This site asked a binder to cover grease and accommodate charge at once. On the target, a polymerase nucleotidyl transferase domain-containing protein from Actinomycetes, the hydrophobic F126, L177, L179, L187 and L194 lay among the acidic E137, D139, D141 and D192, which would be costly to bury without polar partners. Every structure and binding effect described here was computed, and none was measured.

Target sequence: MDLSSPMDAVVPSLEGQILRVLAATSRPMTASTIVRLVHRGSAPGVRVALRRLAGVGTIINDRIGKQYQYQANREHAAWPAIQAVVDFANGFPAQLDAKISQTVRDGLAGWPEATGNNADVTCAVFGSLARGTADAESDIDLVLVVPDATPPDMAEALSERLTARVGAFTGNQVNVLLLTAGQRDDLIKRGDALVDSWRRDARTVHGPELLNTPEEN

Starting nanobody (VHH): QVQLQESGGGLVQAGGSLRLTCALSERISSMRAIGWFRQPPGKEREFVASLRLSDGSTHYTDSVKGRFTISRDNAENTLYLQMNSLKTEDTAVYYCAAARSYYFSLPFLIKYWGQGTQVTVSS

Predicted structure:
């Protein structure tokens, strides 16, 4: 799916974007305002889509002064379904972060308490998704940091769980960078380009912050 | 389970060309990236070039950009490194490598290694 436009997973059309724009307000809008807010398609294409939606009755086309204005028809029988899709699209970034965190928690639940490791596992999002520049072909870039004492098979199983479950949740390829805490610290000491990218963009979604300084502990 | 075997190393004069070959096992499809590292005399293994298996995109260390080309032949299941305009500082043991992620910058990210092939560039 296009992670910067979750609406397209259900309604991959100009009509979908028009409905999302009009659902956000009760205020009528001109066609030229809608063209600017949709951020895709041509002005003629948007006007064709507006005529289709008005013809179906899911939007209202009223003449106010010398201009036509458009608004959502919230009385339409389809409106509850339209609103559910809009709510999905608007809430998706938070749902994705919650899915990643839940997947980590579920994987950690199988770890022996004798390892003492659960509080010290970090998962963060980075790359194009963290920058807000992801498209439909973008990978989901995750970094998973485990304690140094973590058995390699357990760390790999957690990484594979993230790949499988987040991949199924989004339809996207998931790329997990699996590190021990010592390997992360070595990257920091070397000044690796990944660390610069993390400082700029990374968002921790589970556990301790990916990047800490001694002054901040 | 993944097996990597390099060939094509040797002695070449500066300014010359050499093509390294890596025979890939059929299990390479379980990997995300393949590529090349090198170990210069008395130094640590360093990244040279990588190829993402999903889309064929390539990445190079700065010192080899424009001179080296990584490519793959899916029909022969073979990875190549074409090395042009060779310099004495390119002298190293070259390793074929495979990783479970797209991150290919450091040796600890590599799951499987070849045995290495010596490249010597004389002045």
């Amino acid at each position: 799916m296009d992670l910067s436009s979750p609406m397209d997973a259900v309604v991959p059309s100009l009509e979908g974007q028009i409905l999302r724009v009009l659902a956000a307000t009760s205020r009528p809008m001109t066609a030229s305002t809608i063209v600017r807010l949709v951020h895709r398609g041509s002005a003629p294409g948007v006007r064709v889509a507006l005529r289709r939606l008005a013809g179906v009755g899911t939007i209202i086309n009223d003449r106010i002064g010398k201009q036509y204005q458009y608004q959502a028809n919230r009385e339409h029988a389809a409106w509850p379904a339209i609103q559910a899709v809009v709510d999905f699209a608007n809430g998706f970034p938070a749902q994705l972060d919650a899915k990643i965190s839940q997947t980590v928690r579920d994987g950690l639940a199988g770890w022996p308490e004798a390892t003492g490791n659960n509080a010290d596992v970090t998962c963060a999002v980075f790359g194009s998704l963290a920058r807000g520049t992801a498209d439909a072909e973008s990978d989901i870039d995750l970094v998973l940091v485990v304690p140094d004492a973590t058995p390699p098979d357990m760390a790999e199983a957690l990484s594979e769980r993230l790949t499988a479950r987040v991949g199924a949740f989004t339809g996207n390829q998931v790329n997990v960078l699996l590190l021990t805490a010592g390997q992360r610290d070595d990257l920091i000491k070397r000044g690796d380009a990944l660390v610069d990218s993390w400082r700029r963009d990374a968002r921790t979604v589970h556990g301790p912050e990916l990047l800490n300084t001694p002054e901040e502990n | 389970q993944v097996q990597l075997q390099e060939s094509g190393g040797g002695l070449v004069q500066a300014g010359g060309s050499l093509r390294l070959t890596c025979a890939l096992s059929e299990r390479i499809s379980s990997m995300r990236a393949i590529g090349w590292f090198r170990q210069p005399p008395g130094k640590e293994r360093e990244f040279v070039a990588s190829l993402r298996l999903s889309d064929g995109s390539t990445h190079y260390t700065d010192s080899v950009k424009g001179r080296f080309t990584i490519s793959r032949d899916n029909a022969e299941n073979t990875l190549y490194l074409q090395m042009n305009s060779l310099k004495t500082e390119d002298t190293a043991v070259y390793y074929c490598a495979a990783a479970r992620s797209y991150y290919f910058s450091l040796p600890f990210l590599i799951k499987y290694w070849g045995q290495g092939t010596q490249v010597t560039v004389s002045s």

Numbering runs sequentially along each chain, without an antibody scheme. All replacements were in the binder, and each step was compared with the baseline, the best design up to that point. The starting nanobody had no reliably modelled binding position.

## Step 1: D55R/Y103W

The D55R/Y103W variant was predicted to bind more strongly than the start, and became the baseline. In CDR3, W103 lay against target F126, D141, N175, V176 and L177, while R55 in CDR2 only grazed target E137. The broad indole plausibly supplied an anchor on the strand surface, although the replacements were not separated.

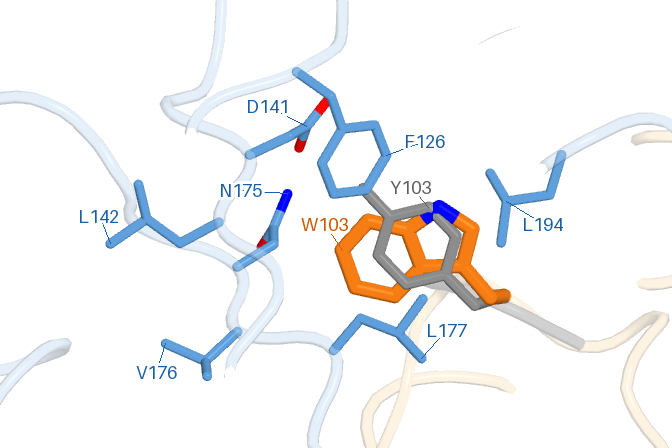
Y103W beside target F126, D141, N175 and L177, with the old side chain gray, the new one orange and target residues blue. Here and below, any dashes link polar atoms that lie close in one sampled model; the text counts only contacts that most of the models share.

## Step 2: R55D/Y102K/L106Y

Built from that baseline, R55D/Y102K/L106Y was the stronger predicted binder and was carried forward. K102 kept the tyrosine's packing on target N175 and added a salt bridge to D141. Where L106 had touched target L177, Y106 packed against L187, D192 and L194 and hydrogen-bonded to D192. Both CDR3 replacements thus gave a carboxylate a partner, a likely source of the gain. The restored D55 made no lasting contact. Elsewhere, binder K111 paired with target E156, and binder F108 left L187.

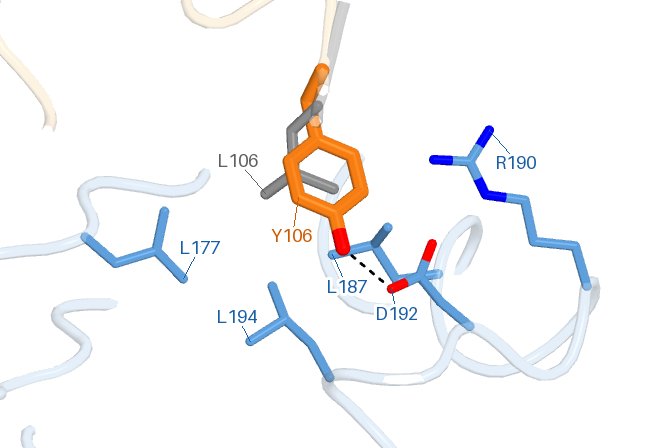
L106Y with target L177, L187, D192 and L194.

## Step 3: S101N/W103Y/Y106S

For the binder carrying S101N/W103Y/Y106S, predicted association was strongly disfavored, and no dependable pose emerged. Binder S101 had only brushed target L177. The greater costs were probably the smaller ring at 103 and a serine too short to replace Y106 against target L187 and L194.

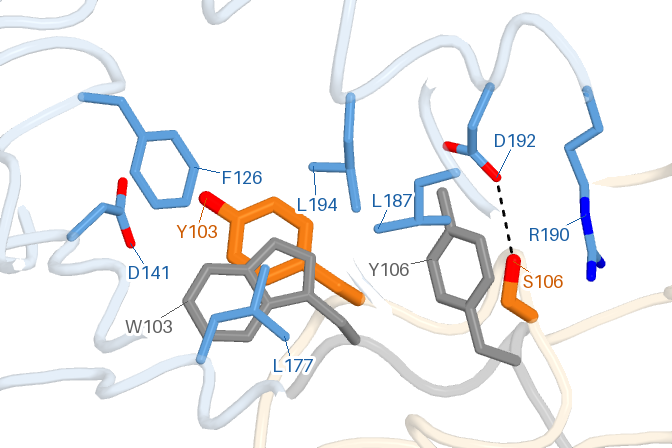
W103Y and Y106S with target F126, L177, L187, D192 and L194.

## Step 4: L53W/W103Y/Y106K

L53W/W103Y/Y106K was predicted to hinder complex formation severely, leaving the binder's placement uncertain. L53 in CDR2 had made no regular contact. Lysine at 106 could in principle have paired with target D192, but that possibility did not rescue a variant lacking both the indole and the phenol.

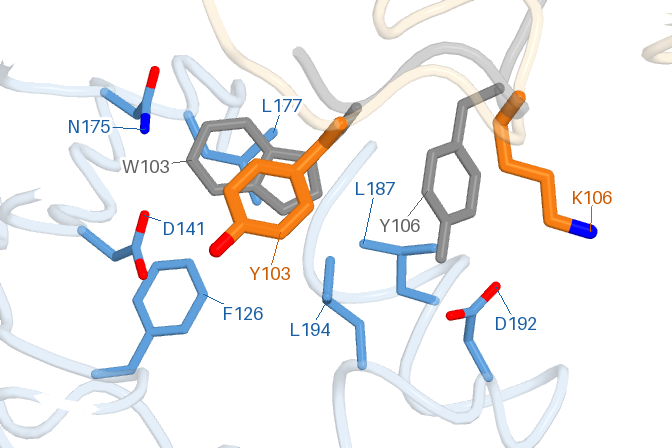
W103Y and Y106K with target F126, D141, L187 and D192.

## Step 5: W103F/F108R

The predicted binding of W103F/F108R was far weaker than the baseline's, with no settled pose. Phenylalanine offered less surface than W103, and arginine put a charge where F108 had rested on target L179 and Q183. Either could have undermined the hydrophobic contact.

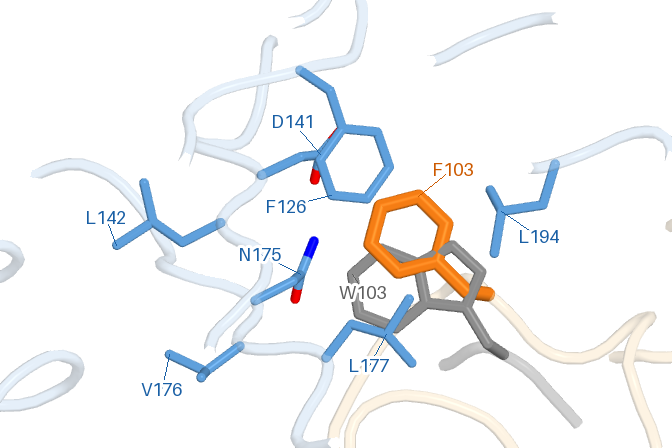
W103F with target F126, N175, L177 and L194.

## Step 6: R32S/R100N/W103N

R32S/R100N/W103N made a much weaker predicted binder that could not be placed reliably. R32 in CDR1 had only skimmed target T163 and Q173 to N175, but R100 had formed a salt bridge with E160. That pairing was removed along with the indole, whose packing a small amide was unlikely to reproduce.

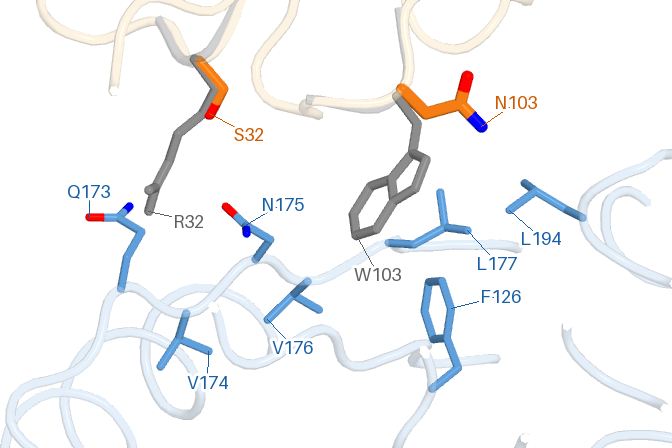
W103N and R32S, laid onto the earlier pose, with target F126, Q173, N175 and L177.

## Step 7: R32G/Y106N/L109F

With R32G/Y106N/L109F, modelled association was heavily disfavored and the pose became uncertain, even though W103 remained. Asparagine may have been too short to cover target L187 and reach D192, while phenylalanine may have crowded the spot where binder L109 met target L177.

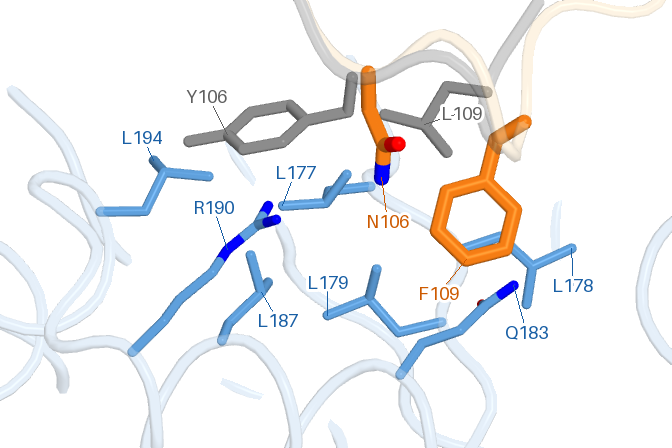
L109F and Y106N, laid onto the earlier pose, with target L177, L179, L187 and L194.

## Step 8: W103Y/F104M/I110V

W103Y/F104M/I110V was predicted to disfavor complex formation. Y103 still packed on target F126, L177 and L194 but lost the tryptophan's contacts with D141, N175 and V176. Positions 104 and 110 made no steady contact before or after, which pointed to the smaller ring as the probable cause. Binder Y106 also slipped off L194, and new contacts from binder K102 to D139 and F108 to L187 did not compensate.

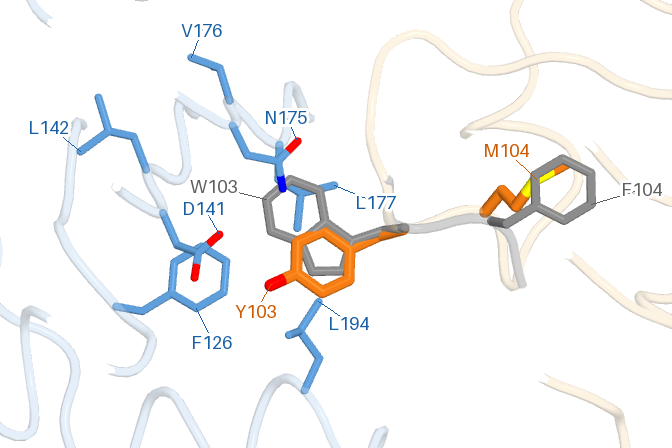
W103Y and F104M with target F126, D141, N175, L177 and L194.

## Step 9: D55R/S101Q

The computed binding of D55R/S101Q was on par with the baseline, which was retained. R55 formed a salt bridge with target D139 and a hydrogen bond to the E137 backbone, while Q101 grazed V176 in place of L177. Binder Y106 traded target L194 for R190, and binder L109 left L177, so lost hydrophobic packing may have offset the polar gains.

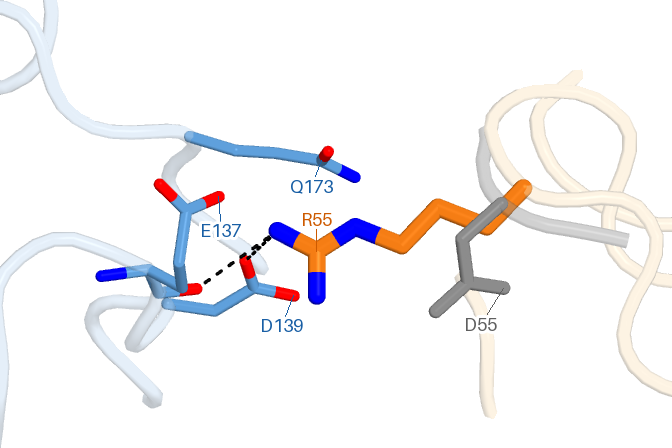
D55R with target E137, D139 and Q173.

## Step 10: K102N/Y106L

K102N/Y106L was by far the weaker predicted binder. N102 packed on and hydrogen-bonded to target N175 but gave up the D141 salt bridge. L106 touched target L187 and R190, losing L194 and the bond to D192. Binder F108 gained L187 as L109 lost L177. Removing both carboxylate partners probably explained the drop, echoing step 2.

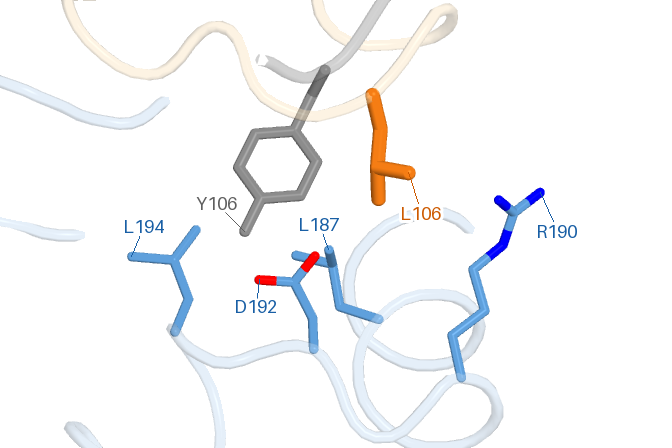
Y106L with target L187, R190, D192 and L194.

## Step 11: F108L/L109T

For F108L/L109T, predicted association was disfavored relative to the baseline. L108 kept target L179 but exchanged Q183 for P152 and L178, and T109 touched L177 and L178. Binder S101 and K102 gained backbone-mediated hydrogen bonds with V176 and N175, respectively. However, Y106 moved onto L177 and abandoned D192 and L194, suggesting that these replacements had shifted the loop at a net cost.

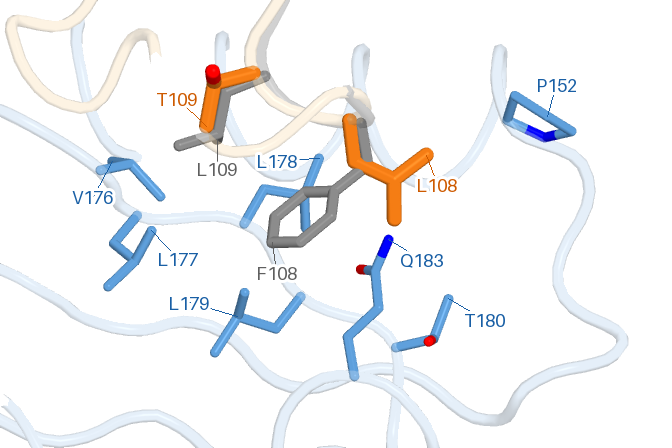
F108L and L109T, with the old binder laid onto the new pose, beside target P152, L177, L178, L179 and Q183.

## Step 12: S101Y/W103N/F108H

S101Y/W103N/F108H was expected to impair complex formation greatly, and gave no trustworthy pose. The hydrophobic rings that had covered target F126, L177 and L179 gave way to smaller, more polar groups. A new ring at the peripheral position 101 apparently could not stand in for them.

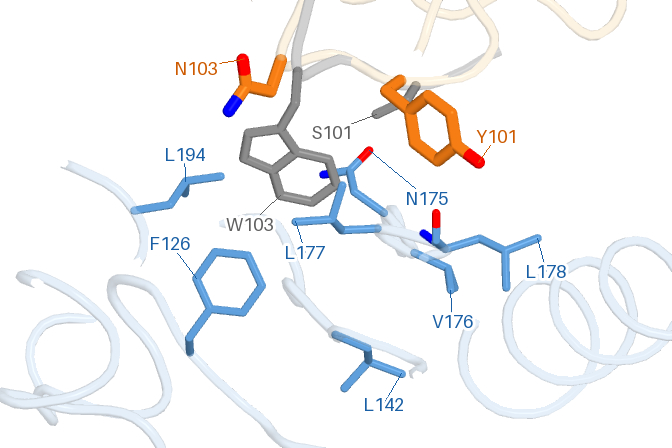
W103N and S101Y, laid onto the earlier pose, with target F126, V176, L177 and L194.

## Step 13: R32M/S101M/Y106F

The predicted binding of R32M/S101M/Y106F was much weaker, and its position unresolved. F106 kept the ring but lacked the hydroxyl for bonding to target D192. This hinted that the polar tip mattered, although the methionines, replacing residues in only glancing contact, could also have contributed.

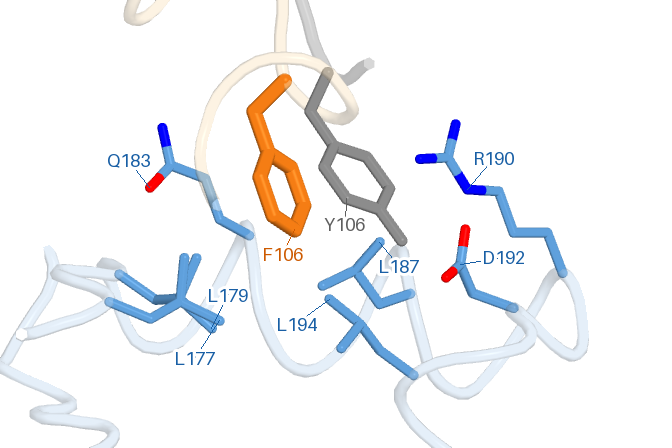
Y106F, laid onto the earlier pose, with target L187, R190, D192 and L194.

## Step 14: R100K/W103Y/Y106E

R100K/W103Y/Y106E was a far weaker predicted binder, again without a credible pose. Lysine preserved the charge that had paired with target E160. Glutamate at 106, however, would have faced the like-charged D192, probably compounding the loss of the indole.

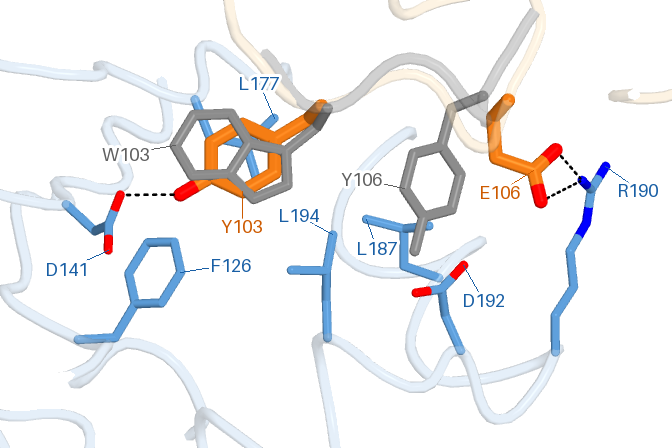
W103Y and Y106E with target F126, D141, L187 and D192.

## Step 15: R32K/R52F/D55R

For the binder carrying R32K/R52F/D55R, predicted association was favored, and it replaced the baseline from step 2. Where R32 had made only light contact, K32 hydrogen-bonded to target N175 and the V174 backbone. In CDR2, R52 had brushed target D139, whereas F52 made no persistent contact. R55 again engaged D139 and the E137 backbone. Since those R55 contacts had brought no net gain in step 9, the accompanying replacements probably mattered.

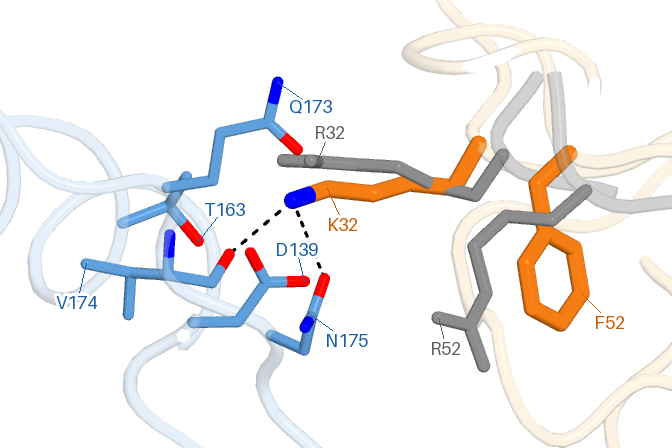
R32K and R52F with target D139, Q173, V174 and N175.

## Step 16: S101Q/F104M/Y106Q

S101Q/F104M/Y106Q was predicted to favor complex formation further, and was kept. Q106 gave up the tyrosine's packing on target D192 and L194 but retained L187 and the hydrogen bond to D192, so a ring was evidently dispensable here. Q101 grazed target V176 and L177, and position 104 still made no steady contact.

Elsewhere, binder S105 gained a hydrogen bond to D192, framework E44 formed a salt bridge with target R190, and F52 settled on N175. K32 lost its hydrogen bonds, and W103 left V176. The gain may have come from this wider adjustment and could not be assigned to one replacement.

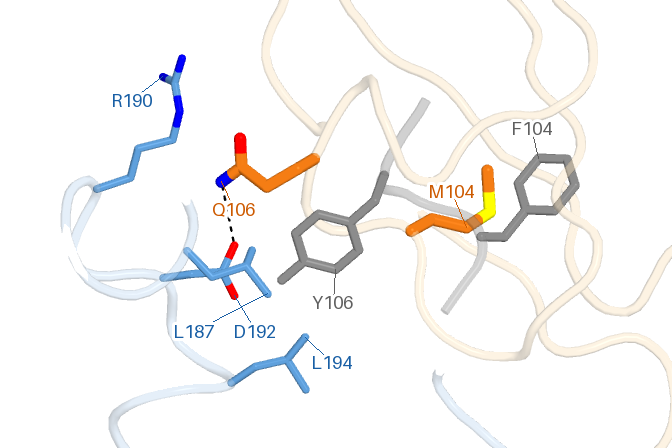
Y106Q and F104M with target L187, R190, D192 and L194.

## What the target wants from a binder

The step 16 design was the best overall, with a confidently modelled interface and far stronger predicted binding than the start. Its net changes were R32K/R52F/D55R/S101Q/Y102K/Y103W/F104M/L106Q.

Final sequence: QVQLQESGGGLVQAGGSLRLTCALSERISSMKAIGWFRQPPGKEREFVASLFLSRGSTHYTDSVKGRFTISRDNAENTLYLQMNSLKTEDTAVYYCAAARQKWMSQPFLIKYWGQGTQVTVSS

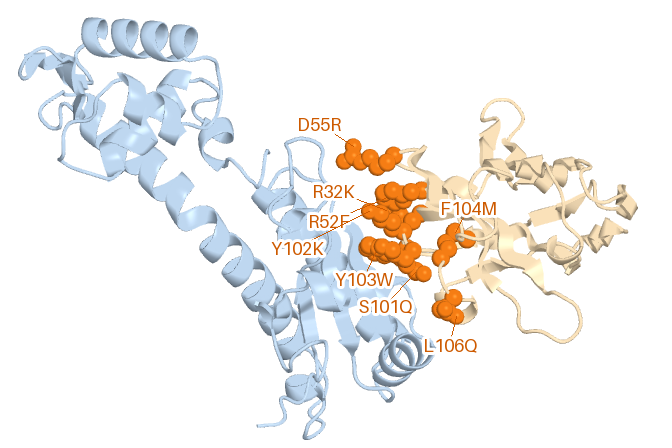
The final complex, with the target pale blue, the binder pale orange and side chains that differ from the start as orange spheres.

The predictions favored a CDR3 that combined hydrophobic cover with partners for the surrounding acids. At its center, binder W103 spanned target F126, D141, N175, L177 and L194. Every variant that shrank this residue fared worse, though each carried other replacements too. Position 102 suited a long cation reaching target D141, and 108 a hydrophobic ring over L179, Q183 and L187. Position 106 suited a neutral side chain long enough to pack on L187 while donating a hydrogen bond to D192, as tyrosine and glutamine did.

At the edges, the favored design paired binder R55 with target D139, S54 with Q173, F52 with N175, S105 with D192 and E44 with R190. The predictions argued against smaller residues at 103, loss of the charge at 102, short, charged or purely hydrophobic residues at 106, and changes at 108 and 109 that pull the loop away from D192. Added polar contacts did not reliably help when existing packing was lost.